Side-chain replacements in a nanobody against ribosome hibernation promoting factor

How does a binder cover hydrophobic side chains without stranding the charges beside them? This site on ribosome hibernation promoting factor from Planctomycetota mixes both on a set of strands, flanked by a loop and a helix. Polar groups that lose their water, including those of the backbone, need new partners. Every structure and binding effect described here is computed, not measured.

Target sequence: MQVAITCRHGSIRPELREHITQKAEKLLRYLNTVSEIDVTLEFEGPRVDVEMLVEIDGFHTIVAHVEGEDASATFDKCLHKMEHQVHKYKEKHRDHKHQPSIKDMPTKMDDPIT

Starting nanobody: QVQLVESGGGLVQAGGSLRLSCAASRRSGWIAVMAWFRQAPGKEREFVAKIPRVSMTTTYGDSVKGRFTISRDNAEYLVYLQMDSLKPEDTAVYYCAAADGGLVITSPGDFDYWGQGTQVTVSS

This is the structural model for those sequences.
Amino acid sequence: MQVAITCRHGSIRPELREHITQKAEKLLRYLNTVSEIDVTLEFEGPRVDVEMLVEIDGFHTIVAHVEGEDASATFDKCLHKMEHQVHKYKEKHRDHKHQPSIKDMPTKMDDPIT
Amino acid sequence: QVQLVESGGGLVQAGGSLRLSCAASRRSGWIAVMAWFRQAPGKEREFVAKIPRVSMTTTYGDSVKGRFTISRDNAEYLVYLQMDSLKPEDTAVYYCAAADGGLVITSPGDFDYWGQGTQVTVSS
């Protein structure tokens, strides 16, 4: 499980970098599977684009993107958007299983085929 | 409202190269992913390639991997598809597509916005 933070054409303060890392690690624990999170902040003049990519099980990618002017506020908006999408993903996988043995364990598969 | 316009299609001989372009509307700050699909006559729409708005992480369909390259022009909200080592089976209408975000896989249903398509014909 891995968190990567990339800044292009700018930088972020250590406090924001730590904030991003902590939030992404929390999201990885919520997913409870082999996952990678990439956070990219691209600066262009007064503007910043924040992108989050969540790769789940090497097969699924969830993406969120927000454009803004303040790196911290823009990241928080992007994180909120991503958290919503991850929740939908986990609900979809829970509902995919007929009768999971544990409601909060969507990774258990009873179907013998793919 | 967003409009996607493809260009660069045409007739090319097998082994040749072609470059497609897709331009999105000026309000593309909400677009999270852009992609290329293709549809040959009598076939379903097939995933070709996708690229996130900001990162350079690209994904390709198996039939084009190693031959096609998707890229993006940051300043112009343009997406390109460089097609090398073209084969007759690459003959299709090529579509540009865009998604606001969320779970993005390789299905046409994951994309909300579509261009009109541009014809690519590869002769033997």

Residues are numbered sequentially along each chain, without an antibody numbering scheme. All replacements are in the binder, and the starting nanobody is the first running best.

1. What do I31→V in CDR1 and G102→R in CDR3 do? I31 grazes target H65, and G102 pairs backbone to backbone with target V63. Result: Predicted affinity falls, and no reliable pose emerges. Arginine may crowd the backbone pairing, though either replacement could be responsible.

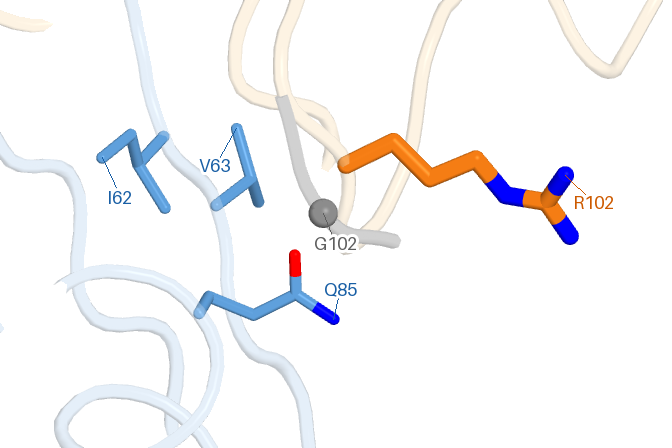
G102→R near target I62, V63 and Q85, with the old side chain gray, the new one orange and target residues blue. Only one of the repeated predictions is pictured each time, with dashes for its possible hydrogen bonds; the text counts only contacts that most of the models share.

2. What follows from M56→F in CDR2 with V104→S in CDR3? M56 brushes target R8, while V104 shares a backbone hydrogen bond with target T61. Result: This is a far poorer predicted binder, with an uncertain placement. Serine favors an extended strand less than valine does, which may contribute.

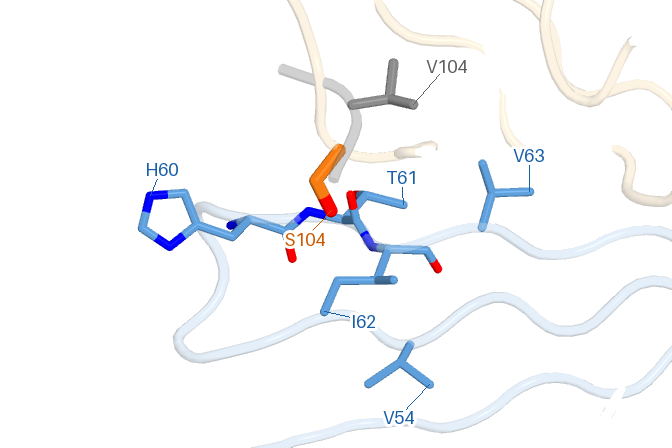
V104→S, overlaid on the earlier pose, with target V54 and H60 through V63.

3. How does A32→K in CDR1 fare with L103→W in CDR3? A32 rests on target V63, and L103 sits among target H60, I62 and Y89. Result: Predicted affinity falls steeply. The complex cannot be modelled with confidence, but both replacements plausibly add bulk where there is little room.

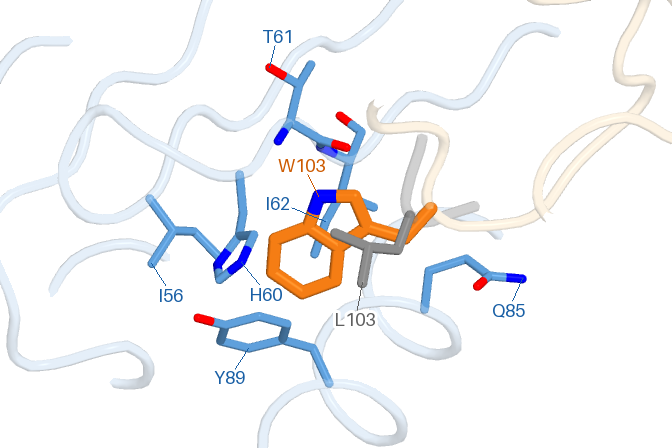
L103→W, overlaid on the earlier pose, with target H60, I62 and Y89.

4. What about V33→A in CDR1 and R53→I in CDR2? V33 lies against target V63, and R53 against target H65. Result: The candidate is a much poorer predicted binder. No dependable pose is available to explain the loss or divide it between the replacements.

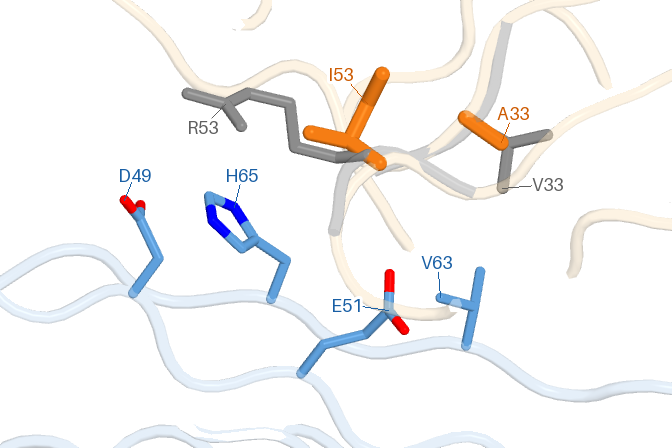
V33→A and R53→I, overlaid on the earlier pose, with target D49, E51, V63 and H65.

5. What does M56→R do alone, where methionine only skims target R8? Result: Predicted affinity falls, and the binding geometry is unresolved. Repulsion between the two arginines is a possible cost in this version of CDR2.

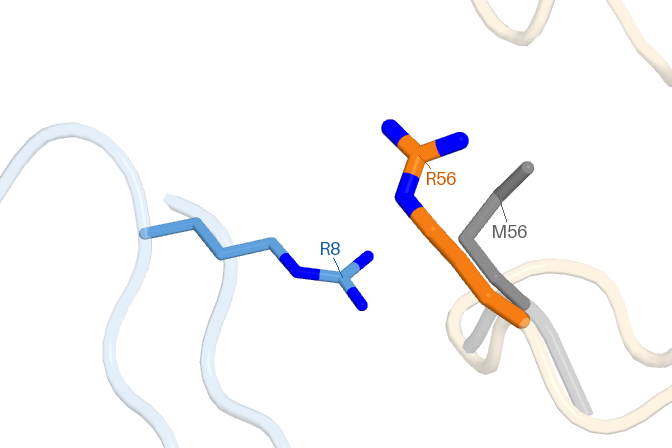
M56→R, overlaid on the earlier pose, with target R8.

6. What happens with S55→P in CDR2 and V104→E in CDR3? S55 hydrogen-bonds to target E51 through both backbone and side chain, and V104 pairs with the backbone of target T61. Result: Predicted affinity falls sharply, so the start remains the running best. There is no trustworthy pose, but proline lacks serine's hydroxyl and amide hydrogen and probably forfeits those bonds. Glutamate may add its own penalty.

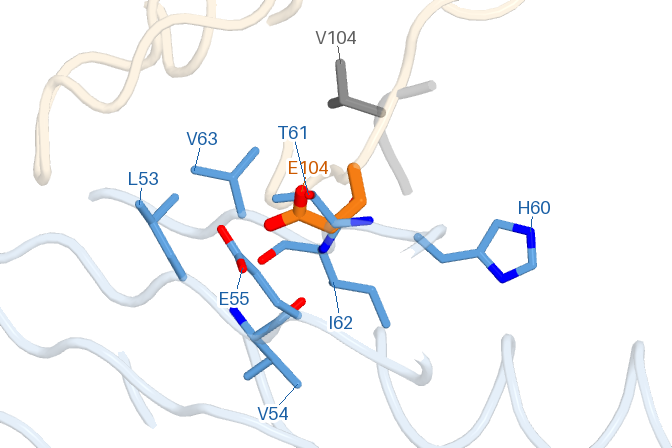
V104→E, overlaid on the earlier pose, with target L53, E55, T61 and V63.

7. How do P52→F and M56→R work together in CDR2? P52 contacts target L53, and M56 just reaches target R8. Result: This far better predicted binder becomes the running best, carrying both replacements forward. F52 spans target L53, T61 and V63, while R56 forms a salt bridge with target E42 despite lying near target R8. Binder R27 gains a salt bridge with target E67, close to the like charge of target R47, and binder V33 leaves target V63. Only F52 separates this from candidate 5, so its ring likely drives the gain by covering more nonpolar surface.

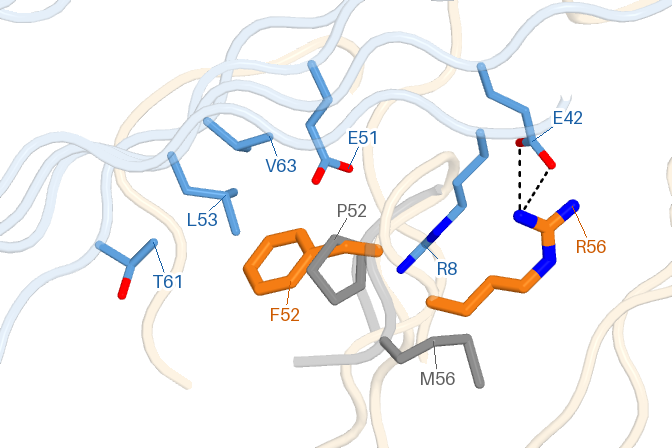
P52→F and M56→R with target R8, E42, L53, T61 and V63.

8. What comes of I105→G in CDR3, removing a side chain that leans on target H60? Result: Predicted affinity rises, and the candidate becomes the running best. G105 makes only faint contact with target F59 and H60. Binder K50 now hydrogen-bonds to the backbone of target F59, and binder R53 meets target H65 and forms a salt bridge with target E67. Backbone bonds from binder I31 to target H65 and binder D100 to target K81 disappear. Isoleucine's branched shape may have hindered the loops from settling.

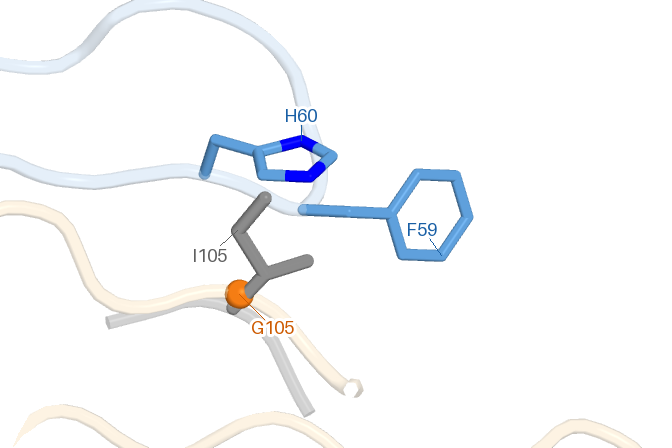
I105→G with target F59 and H60.

9. What is the effect of R53→I with G105→Y? R53 holds those contacts with target H65 and E67, while G105 hardly engages target F59 and H60. Result: The pair gives a better predicted binder, and both enter the running best. Y105 lies against target F59 and H60, whereas I53 merely grazes target E51. Binder I31 and V54 gain contacts with target H65, as does binder L103 with target H60, while binder K50 and T106 release target F59. Aromatic packing may outweigh the lost salt bridge, although neither replacement is tested alone.

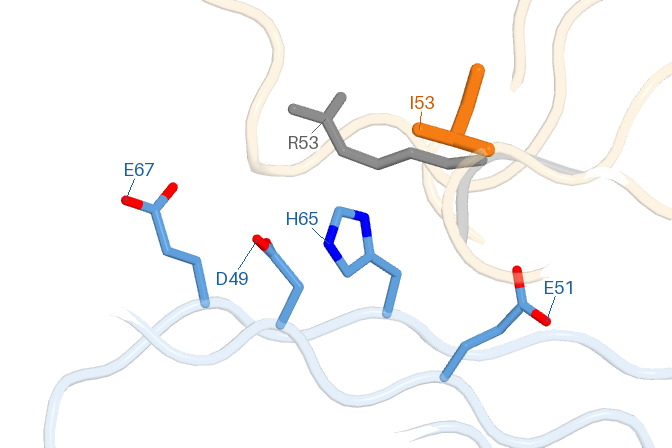
R53→I with target D49, E51, H65 and E67.

10. What do R27→Y in CDR1 and F52→Y in CDR2 bring? R27 lies along target R47 and pairs with the charge of target E67, and F52 covers target L53, T61 and V63. Result: Predicted affinity falls a long way. Y27 finds no stable partner, and Y52 keeps target L53 and V63 but loses T61. Binder G29 also loses its bond to target H65, and binder Y105 leaves target H60. The missing salt bridge and a hydroxyl on a largely nonpolar patch are both plausible causes.

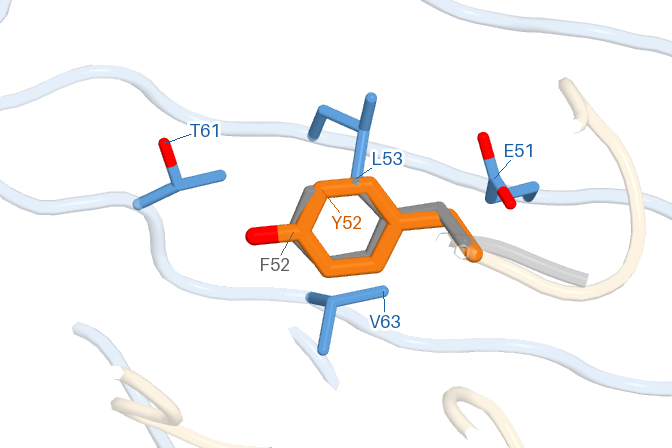
F52→Y with target E51, L53, T61 and V63.

11. How does L103→W fare alone, where leucine nestles among target H60, I62 and Y89? Result: It makes a poorer predicted binder. W103 retains target H60 and Y89 but misses I62, suggesting that the broad indole cannot seat as deeply as leucine.

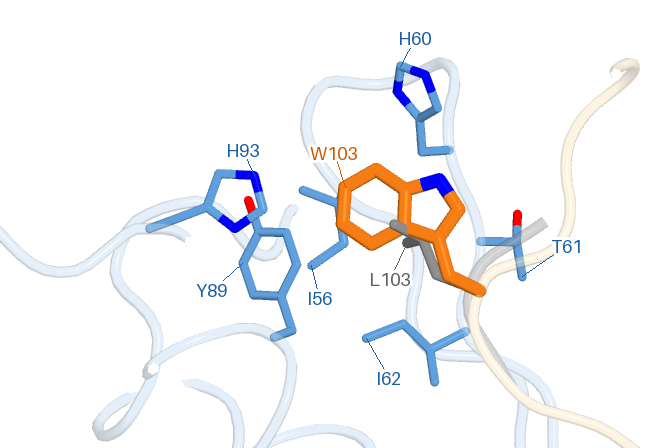
L103→W with target H60, I62, Y89 and H93.

12. What does V104→I do at the backbone pairing with target T61? Result: Predicted affinity is about level, and the running best keeps valine. I104 makes the same hydrogen bond, probably because both beta-branched residues suit an extended strand.

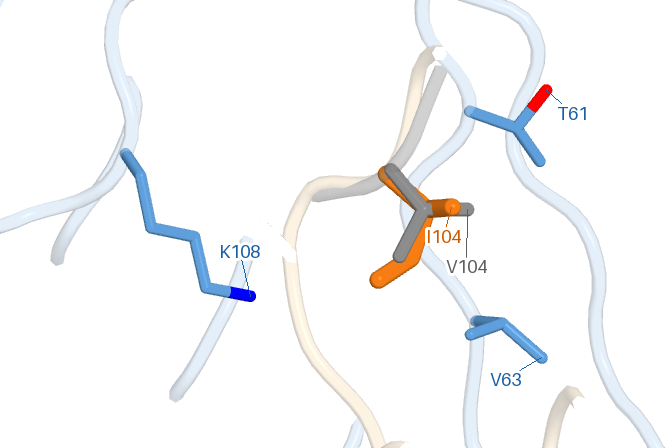
V104→I with target T61, V63 and K108.

13. What if L103→F accompanies V104→G? L103 contacts target H60, I62 and Y89, and V104 bonds to the backbone of target T61. Result: A far poorer predicted binder emerges. F103 trades target H60 for H93, G104 scarcely meets target T61, and binder G102 loses its backbone bond to target V63. Binder Y105 shifts from target F59 to V63, binder V54 leaves target D49, and binder W30 gains a backbone bond to target K81. Flexible glycine may loosen the strand pairing, though the larger ring could also displace it.

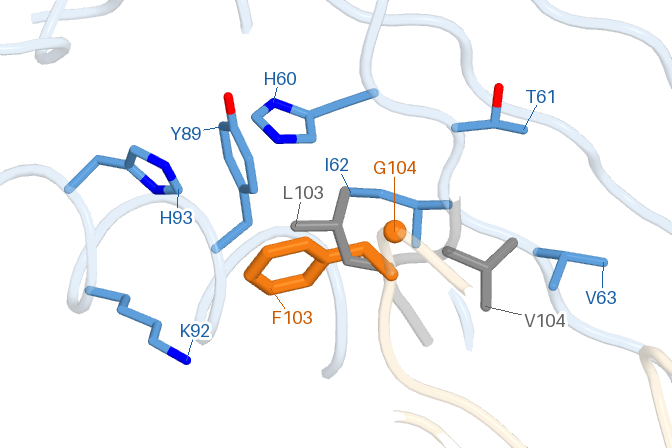
L103→F and V104→G with target H60 through V63, Y89 and H93.

14. How do V54→Y in CDR2 and V104→Y in CDR3 perform? Binder V54 bonds through its backbone to target R8 and E51 and fits against target T40, D49, E51 and H65. V104 pairs with target T61. Result: Predicted affinity falls heavily, leaving no credible pose. Tyrosine may be too large for the enclosed position 54, but the two effects cannot be separated.

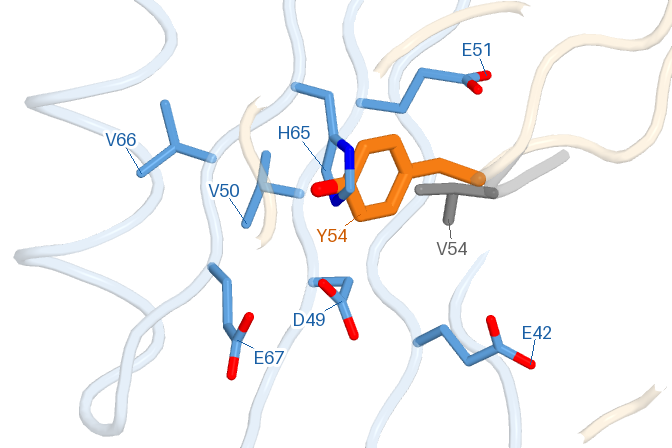
V54→Y, overlaid on the earlier pose, with target E42, D49, E51 and H65.

15. What follows from T57→R in CDR2, where threonine lightly brushes target L53? Result: Predicted affinity is essentially unchanged, and threonine stays. R57 rests on target L53 and forms salt bridges with target D38 and E55. The cost of desolvating the charges and ordering a long side chain may cancel their benefit.

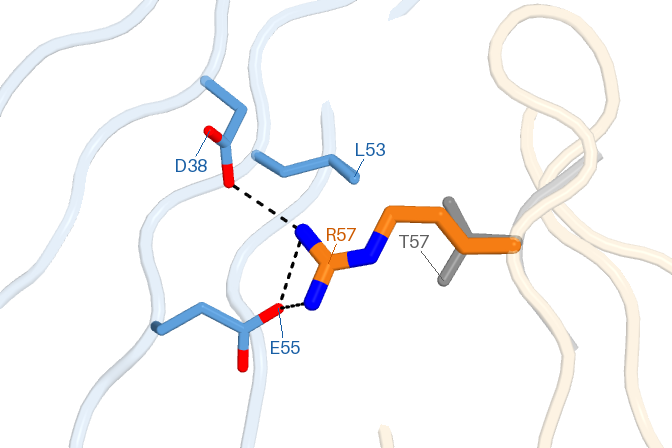
T57→R with target D38, L53 and E55.

16. What about T57→M with Y105→R? T57 is at the fringe of target L53, and Y105 lies against target F59 and H60. Result: The candidate is a poorer predicted binder. M57 remains as peripheral as threonine, while R105 keeps target H60 but loses F59. That missing aromatic contact seems the likelier cause, though it is not isolated.

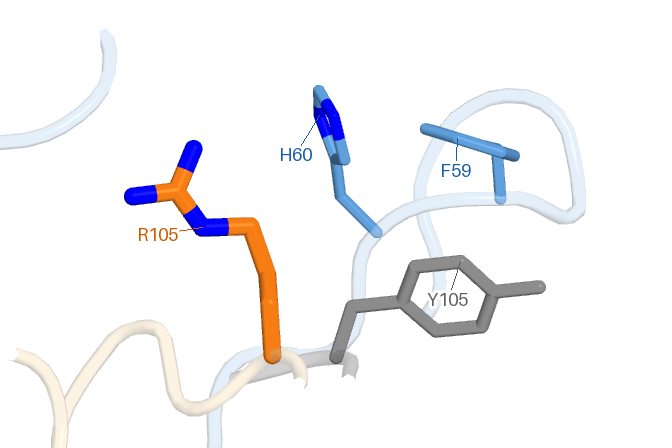
Y105→R with target F59 and H60.

17. What happens with R27→Q and V54→P? R27 contacts target R47 and E67, while binder V54 sits against target T40, D49, E51 and H65, with backbone bonds to target R8 and E51. Result: Predicted affinity falls greatly, and the model settles on no clear pose. Glutamine cannot form a salt bridge and proline cannot donate a backbone hydrogen bond, so either may be to blame.

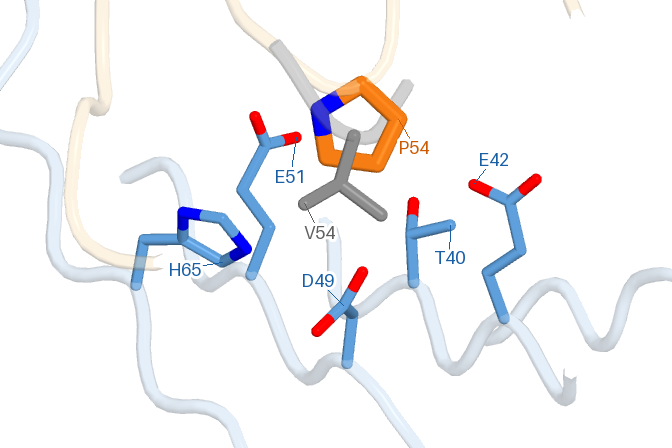
V54→P with target T40, E42, D49, E51 and H65.

The best design overall is candidate 9, which differs from the start by P52→F, R53→I, M56→R and I105→Y. It is a far better predicted binder than the start, with a confidently modelled interface.

Final sequence: QVQLVESGGGLVQAGGSLRLSCAASRRSGWIAVMAWFRQAPGKEREFVAKIFIVSRTTTYGDSVKGRFTISRDNAEYLVYLQMDSLKPEDTAVYYCAAADGGLVYTSPGDFDYWGQGTQVTVSS

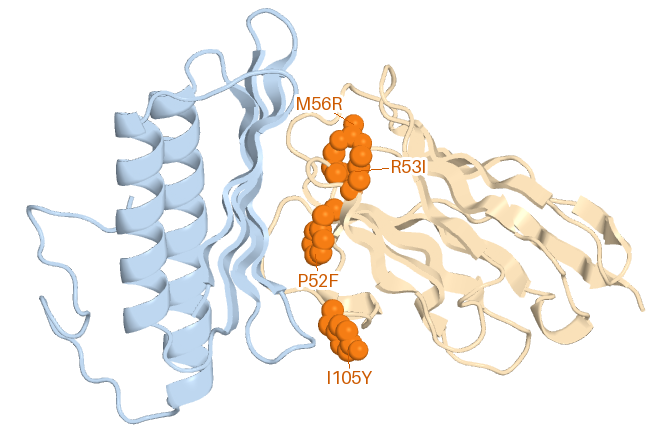
The whole final complex, with the target pale blue, the binder pale orange and the side chains that differ from the start as orange spheres.

What does this target want from a binder? The predictions favor a CDR3 that pairs with the backbone of target T61 and V63, using glycine at binder position 102 and valine or isoleucine at 104. Between them, leucine at 103 suits target H60, I62 and Y89 better than tryptophan does. The best-supported large gain comes from phenylalanine at binder position 52, over target L53, T61 and V63. Tyrosine at 105, against target F59 and H60, also appears favorable, though that evidence comes from paired replacements.

Around this core, the favored design keeps binder A32 small beside target V63, and binder V54 and S55 compact, with their backbones bonded to target R8 and E51. Binder G29 and I31 make backbone bonds to target H65. Arginines at binder positions 27 and 56 reach target E67 and E42, though R56 appears in a better design only alongside F52. The predictions argue against proline at 54 or 55, extra bulk in enclosed positions, and replacements that disturb the strand pairing. Added salt bridges at the rim, as at binder position 57, need not raise predicted affinity.